# A helical minibinder against a Chloroflexota response regulator

A methionine near the start of a helix sat at the centre of the site on this target, a response regulator from Chloroflexota. A proline-rich loop lay on one side of it, and a largely nonpolar helix face on the other.

Target sequence: MSVMRDRDAAKNTQPGGGNSTFSETTMGGKELVRQSLPPRAEEARTLGRILLVEDDASLARLEAGILAARGYAVAIANSGEMAITTLHQTIPDLVLLDLDLSGAITGWDVLRDLRSYSSAPVLLTSSESAVRRQIRTQGEPRSTLDHLPKPYPMQALLKRIERMLAITP

Starting binder, 63 residues: MSYKETVKRIEEILKKAAEKGDIDLAFNEFDELIKDLPAKEIIKAQYAFMKLFPKYFLERRRR

This is the structural model for those sequences.
């Protein structure tokens, strides 16, 4: 079972979902992603709700577009602070967490905070090779904490997400 | 292979996959294109792929 409720309490950037009721503006890809997770009704039509934590806003939008095209509902947190705020309001089915966050709150801080109240799956990404050792000391199974070193093949990301979101047959 | 050639092949991959309605074909062929490149070139190619991807696989239009 995944936690489908999500709120970005910091902002109200929830344009209507794509299931029937959203805008008649341009059909460009510029509105592929939102800053917060979609409403519950739209959750029923997705493969899962993902919080993408990535401080490079342009990269985050591009990555969220790939995930949205695969059928995920994606919210973006562009800082550790925003991620913590969002996670305190709702837990997604998976957190895609960049450890290379700039700013005062690191990716490790986000993980530590989340783990104080939730075992929600977290897929870490990092350009640093030492992360595997640090993950081993967490004692979590790969179904709740795993890592992809950058750069990773697109299908490696997607298959890992599918695996971590897998419903027991 | 030059960056310009890489972008051209990415567009061919995306166009073919979009014509077939097969998003996994796009990812599989792209991953195959970049698998032997140095890491810096992989990063550049992935950025280009993601920038071009919406031109072919815009999923927001549902009515």
């Amino acid at each position: 079972m995944s936690v489908m409720r999500d709120r970005d309490a910091a902002k109200n950037t929830q344009p209507g979902g794509g299931n029937s009721t959203f805008s008649e503006t341009t059909m460009g890809g510029k509105e592929l992603v939102r800053q917060s997770l979609p409403p519950r009704a739209e959750e029923a039509r997705t493969l899962g709700r993902i919080l993408l934590v990535e401080d490079d806003a342009s990269l985050a939008r591009l990555e969220a577009g790939i995930l949205a095209a695969r059928g995920y509902a994606v919210a973006i947190a562009n800082s550790g602070e925003m991620a913590i705020t969002t996670l305190h309001q709702t837990i997604p089915d998976l957190v895609l967490l960049d450890l290379d966050l700039s700013g005062a709150i690191t990716g490790w801080d986000v993980l530590r905070d989340l783990r104080s109240y939730s075992s929600a799956p977290v897929l870490l990404t990092s350009s640093e090779s030492a992360v595997r050792r640090q993950i081993r000391t967490q004692g979590e199974p790969r179904s709740t904490l795993d890592h992809l070193p950058k750069p990773y093949p697109m299908q490696a990301l997607l298959k890992r997400i599918e695996r971590m979101l897998a419903i027991t047959p | 292979m030059s960056y310009k050639e890489t972008v051209k092949r990415i567009e061919e991959i995306l166009k073919k996959a979009a014509e077939k309605g097969d998003i996994d074909l796009a990812f599989n062929e792209f991953d195959e294109l970049i698998k032997d490149l140095p890491a810096k070139e992989i990063i550049k190619a992935q950025y280009a792929f993601m920038k071009l991807f919406p031109k072919y696989f815009l999923e927001r239009r549902r009515r």

The binder's second and third helices covered that methionine, the target's M154. All structures and binding changes here were computed, not measured. Each mutant was made from the best design so far and compared with it.

## Around M154 and L62

The first mutation was D31->T. Binder D31 had rested against target P153 and M154 and hydrogen-bonded to the backbone of M154 and Q155. Here is what D31->T did in the prediction: it lowered affinity sharply. No reliable complex emerged, probably because a short, neutral threonine could not replace a carboxylate at the start of a target helix.

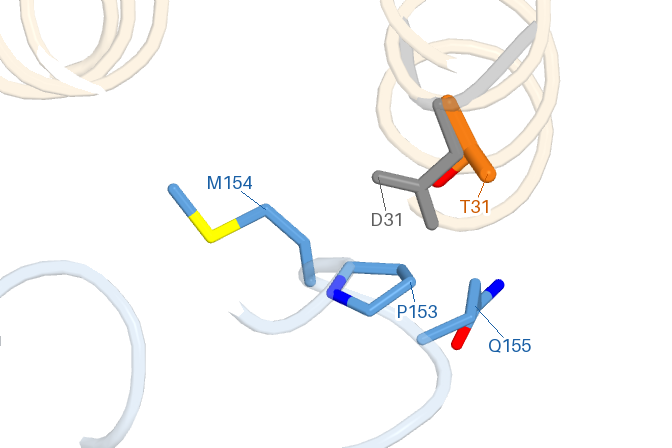
D31->T beside target P153, M154 and Q155, with the old side chain gray, the new one orange and the target blue. Only one of the repeated predictions is pictured each time, with dashes for its possible hydrogen bonds; only those that persist from model to model count as bonds in the text.

Q46->V came with E59->F. Binder Q46 had hydrogen-bonded to the backbone of target Y152 and touched M154, while E59 had no lasting contact. The predicted call: far worse, with placement uncertain. Valine cannot make that side-chain hydrogen bond, though neither mutation was tested alone.

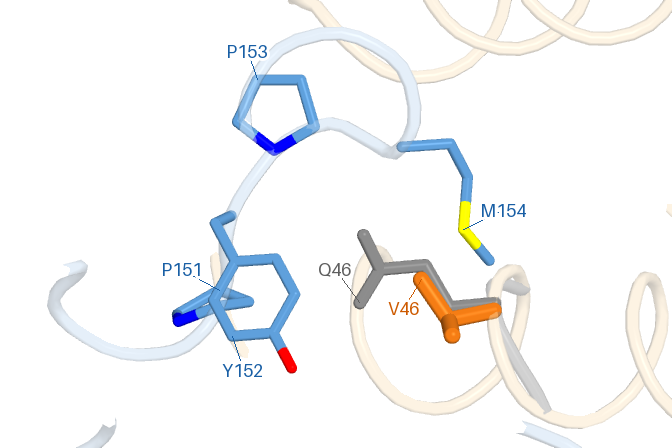
Q46->V near target P151, Y152, P153 and M154.

K51->P replaced a lysine that lay against target L62. Introducing it greatly lowered predicted affinity and left the binding mode unresolved. Proline lacks a backbone NH and likely distorted the third helix.

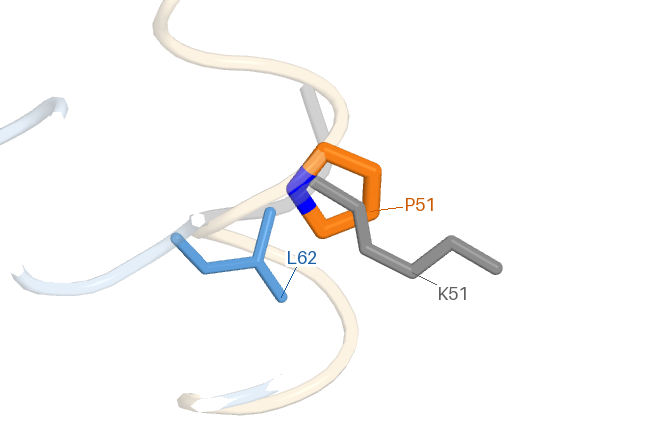
K51->P beside target L62.

I23->K was paired with L58->S. Binder I23 had touched target A69, and L58 had no regular partner. In the model, the pair weakened binding greatly, and no dependable arrangement appeared. Both mutations removed nonpolar side chains, but their effects could not be separated.

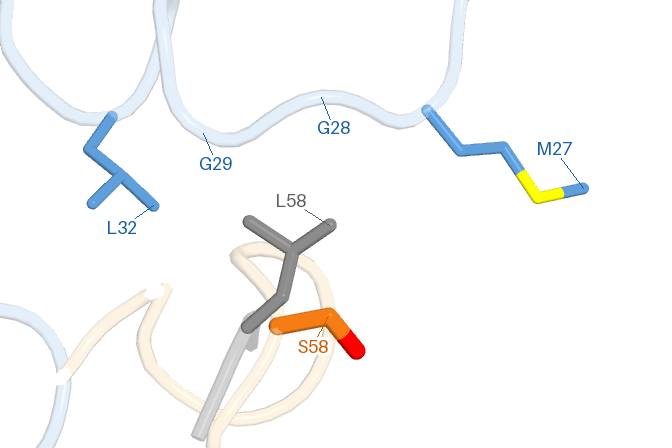
L58->S with target M27, G28, G29 and L32.

## The nonpolar centre

M50->V altered a residue nestled among target L62, E63, I66 and M154. The computed verdict: far worse, with no trustworthy pose. Valine was probably too short to span these residues.

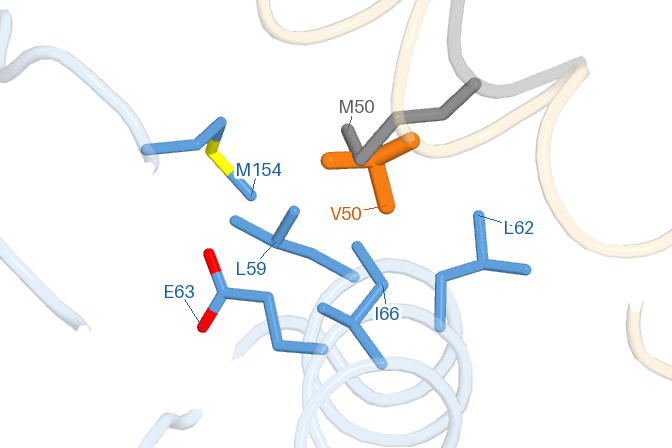
M50->V among target L59, L62, E63, I66 and M154.

F27->I replaced a ring that contacted target I66, R70, M154, Q155 and L158. Introducing isoleucine cut predicted affinity steeply, and the binder had no clear placement. Nonpolar character alone seemed insufficient where a broad, flat ring had fitted.

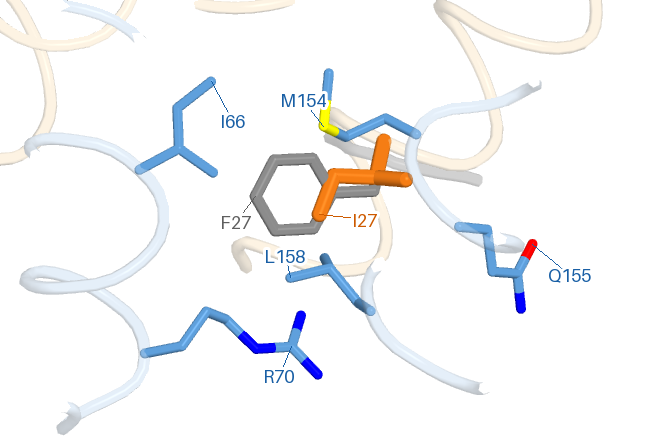
F27->I among target I66, R70, M154, Q155 and L158.

Q46->W and F49->I changed two binder residues touching target M154, with Q46 also bonded to the Y152 backbone. Together they lowered modelled affinity severely, leaving no credible complex. Crowding by tryptophan, the loss of glutamine's hydrogen bond or the loss of the phenyl ring could each have contributed.

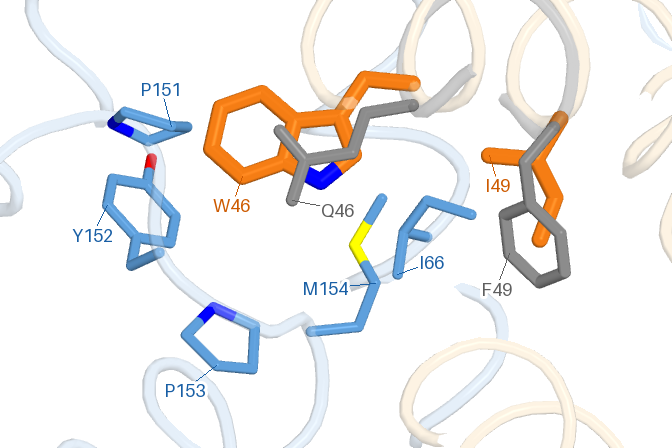
Q46->W and F49->I near target I66, P151, Y152, P153 and M154.

## Charged positions and their neighbours

D31->R returned to the aspartate bonded to the backbone of target M154 and Q155. The predicted call: far worse, with the pose undetermined. Backbone NH groups at the start of a helix favor an acceptor, and arginine is a positively charged donor. Together with threonine, it suggested a need for the carboxylate.

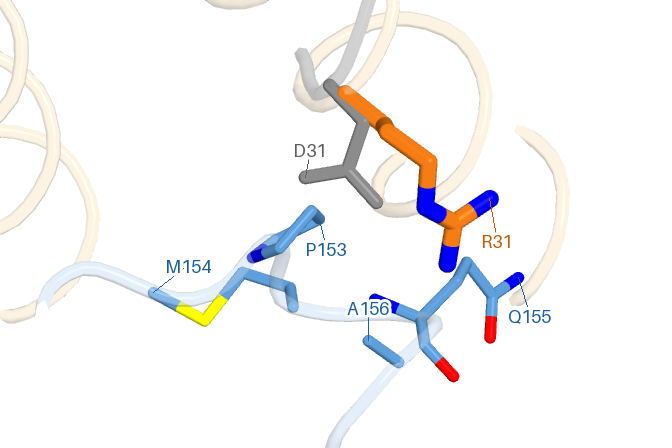
D31->R near target P153, M154, Q155 and A156.

P54->R replaced a third-helix proline with no consistent target contact. Introducing arginine raised predicted affinity, and this mutant became the best design so far. R54 lay against target L62, although it also approached the like-charged R61. The added packing or a more regular helix may have outweighed that repulsion.

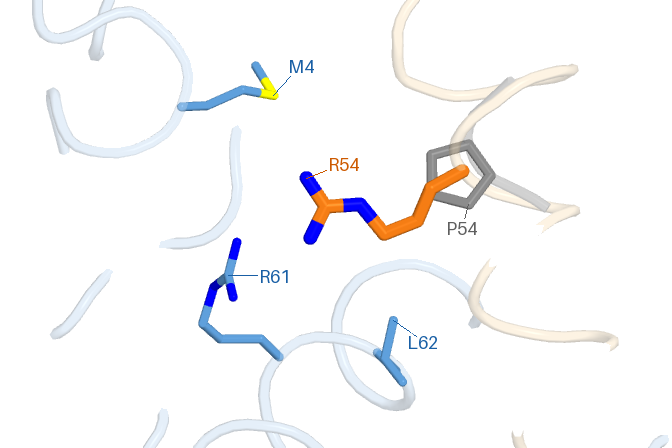
P54->R with target M4, R61 and L62.

F27->A removed the ring lying between target I66, R70, M154, Q155 and L158. Here is what it did to modelled affinity: it lowered it drastically. The complex was no longer well defined, presumably because a methyl group left most of that space empty.

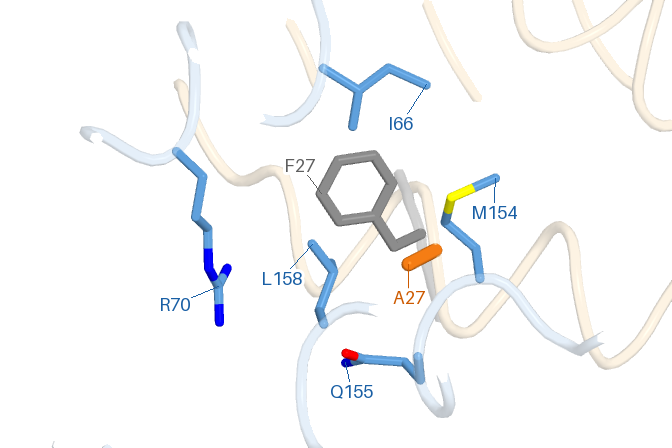
F27->A among target I66, R70, M154, Q155 and L158.

R54->Y exchanged the new arginine, which sat against target L62 and near R61. The computed call: worse. Tyrosine still touched L62 and removed the charge repulsion, but the pose shifted. Contact with L62 therefore did not by itself explain arginine's advantage; its flexibility may have mattered.

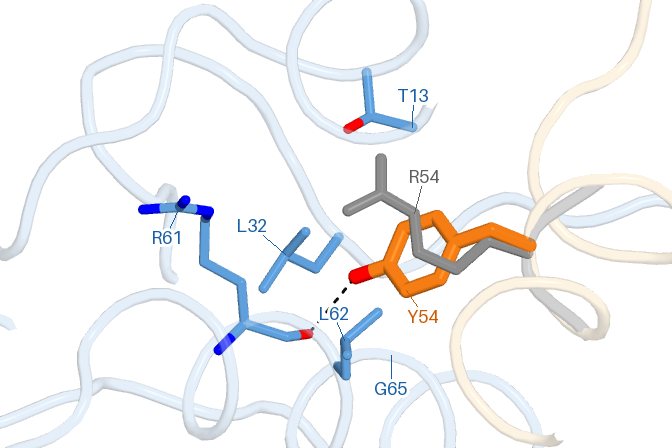
R54->Y with target T13, L32, R61, L62 and G65.

D24->A removed a salt bridge to target R70 and a hydrogen bond to Q155. Introducing alanine greatly reduced predicted affinity, and no convincing pose remained. Those polar links had probably held the second helix in register.

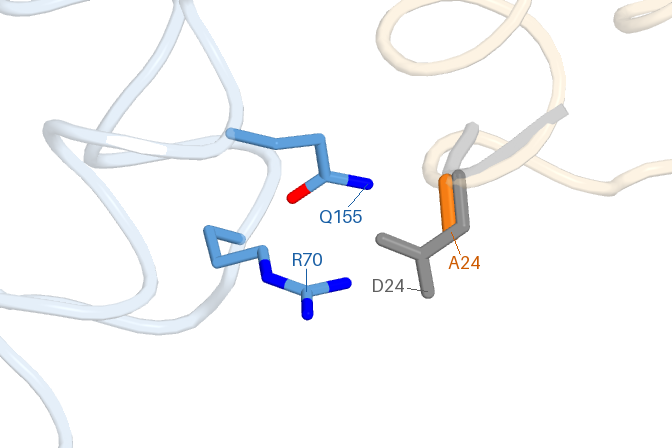
D24->A beside target R70 and Q155.

## M154 and the rim of the site

F49->T replaced a ring resting on target M154. In the prediction, it weakened binding sharply and left the placement in doubt. Small, polar threonine likely covered the methionine poorly, and may also have loosened the binder's own core.

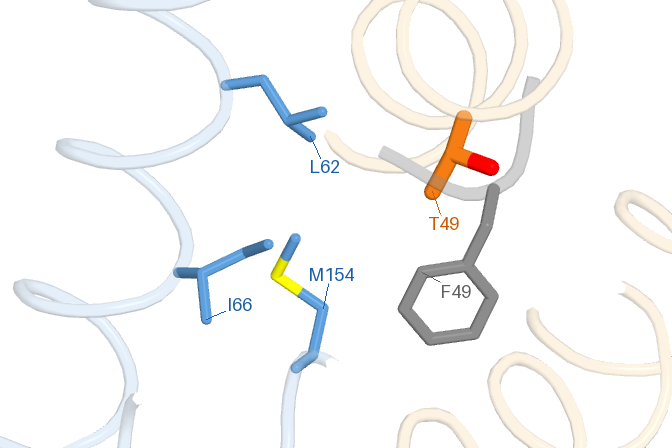
F49->T near target L62, I66 and M154.

I42->Q changed a residue touching target P151. The predicted verdict: better, so Q42 was carried forward with R54. Glutamine touched the same proline, and the contacts did not explain the gain. A polar side chain may simply have suited this edge.

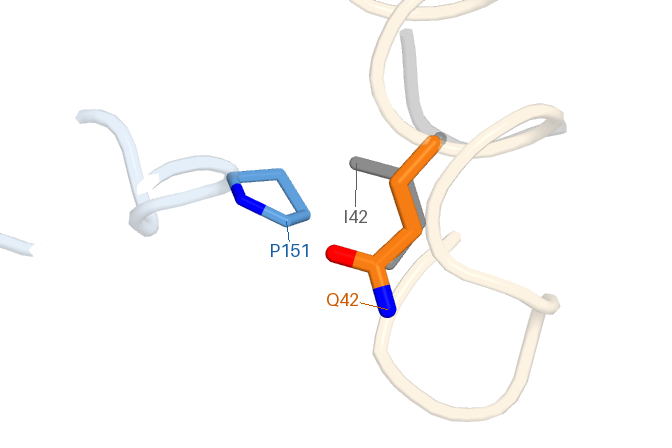
I42->Q beside target P151.

A39->M came with K51->R. Binder A39 had touched target P151, and K51 had touched L62. Introducing both lowered expected affinity by a wide margin, with no reliable pose. Methionine may have crowded the loop, but the arginine could not be ruled out as a cause.

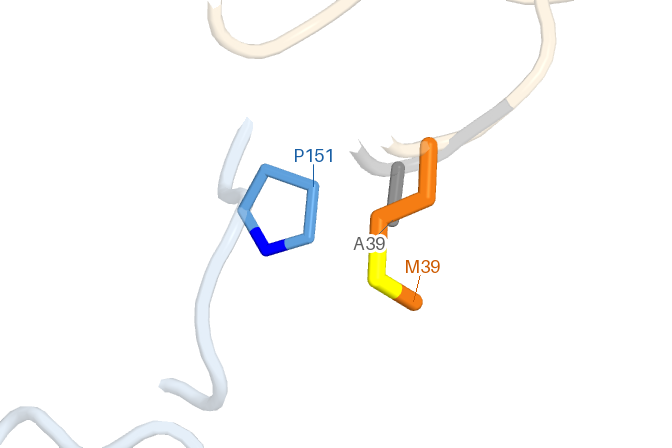
A39->M beside target P151.

I23->Q was combined with Y47->R. By then, binder I23 only grazed target A69, while Y47 lay on L59 and L62. Here is what the pair did: it raised predicted affinity, and both mutations were kept. Q23 rested on A69 and hydrogen-bonded to its backbone. R47 gave up L62, kept L59 and formed a salt bridge with target D56, while binder F27 gained contact with R70. Polar links at opposite edges plausibly helped, though neither mutation could be credited alone.

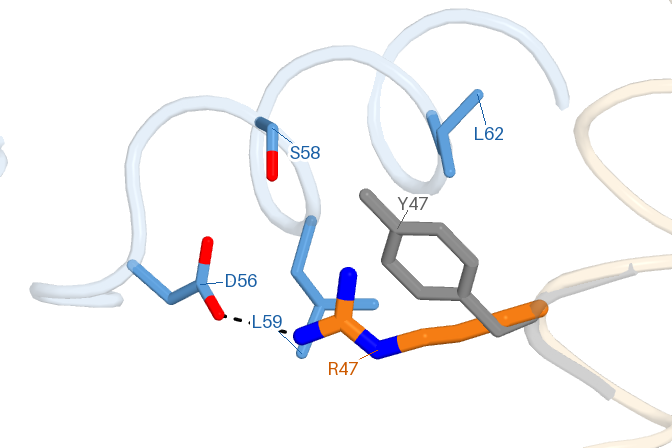
Y47->R near target D56, S58, L59 and L62.

F27->I was tried again on this updated binder, where the ring met target I66, R70, M154, Q155 and L158. The computed call: worse. This time a pose persisted, but I27 reached only M154 and Q155. The accumulated mutations may have cushioned the loss of the ring without making up for it.

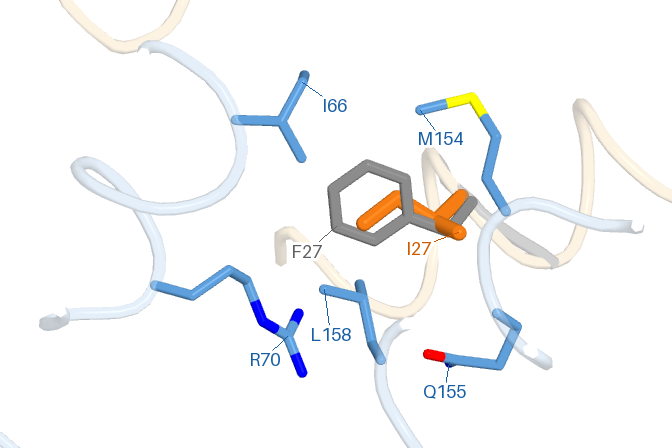
F27->I with target I66, R70, M154, Q155 and L158.

## The assembled interface

The overall best design carried I23->Q, I42->Q, Y47->R and P54->R. Its predicted binding was far better than the starting binder's, and its interface was modelled with confidence.

Final binder: MSYKETVKRIEEILKKAAEKGDQDLAFNEFDELIKDLPAKEQIKAQRAFMKLFRKYFLERRRR

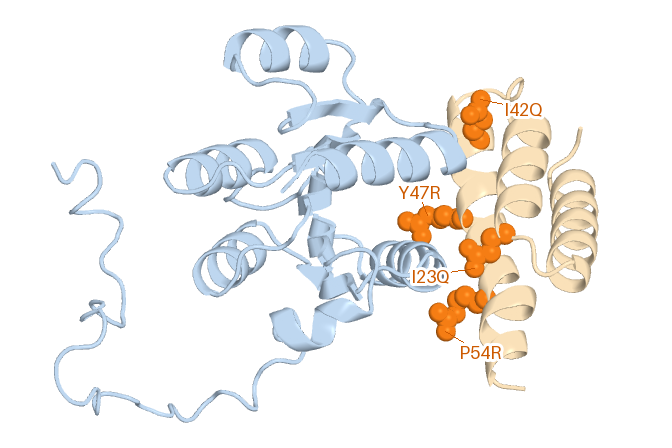
The final complex, with the target pale blue, the binder pale orange and the changed side chains as orange spheres.

## What this target wants

The predictions favored large nonpolar side chains around target M154 and I66: phenylalanine at binder positions 27 and 49, and methionine at 50. Every smaller replacement there fared worse. They also favored two binder aspartates, D24 for target R70 and Q155, and D31 for the backbone of M154 and Q155. Binder Q46, bonded to the target's Y152 backbone, looked worth keeping, although it was only changed in pairs.

At the rim, the predictions favored long polar side chains: glutamine at 42 beside target P151 and, as a pair, glutamine at 23 and arginine at 47, reaching target A69 and D56. Arginine was preferred to proline or tyrosine at 54, even though it had no steady target contact in the final complex. The changes to avoid were shrinking the central side chains, removing either aspartate and putting proline at 51 in the third helix.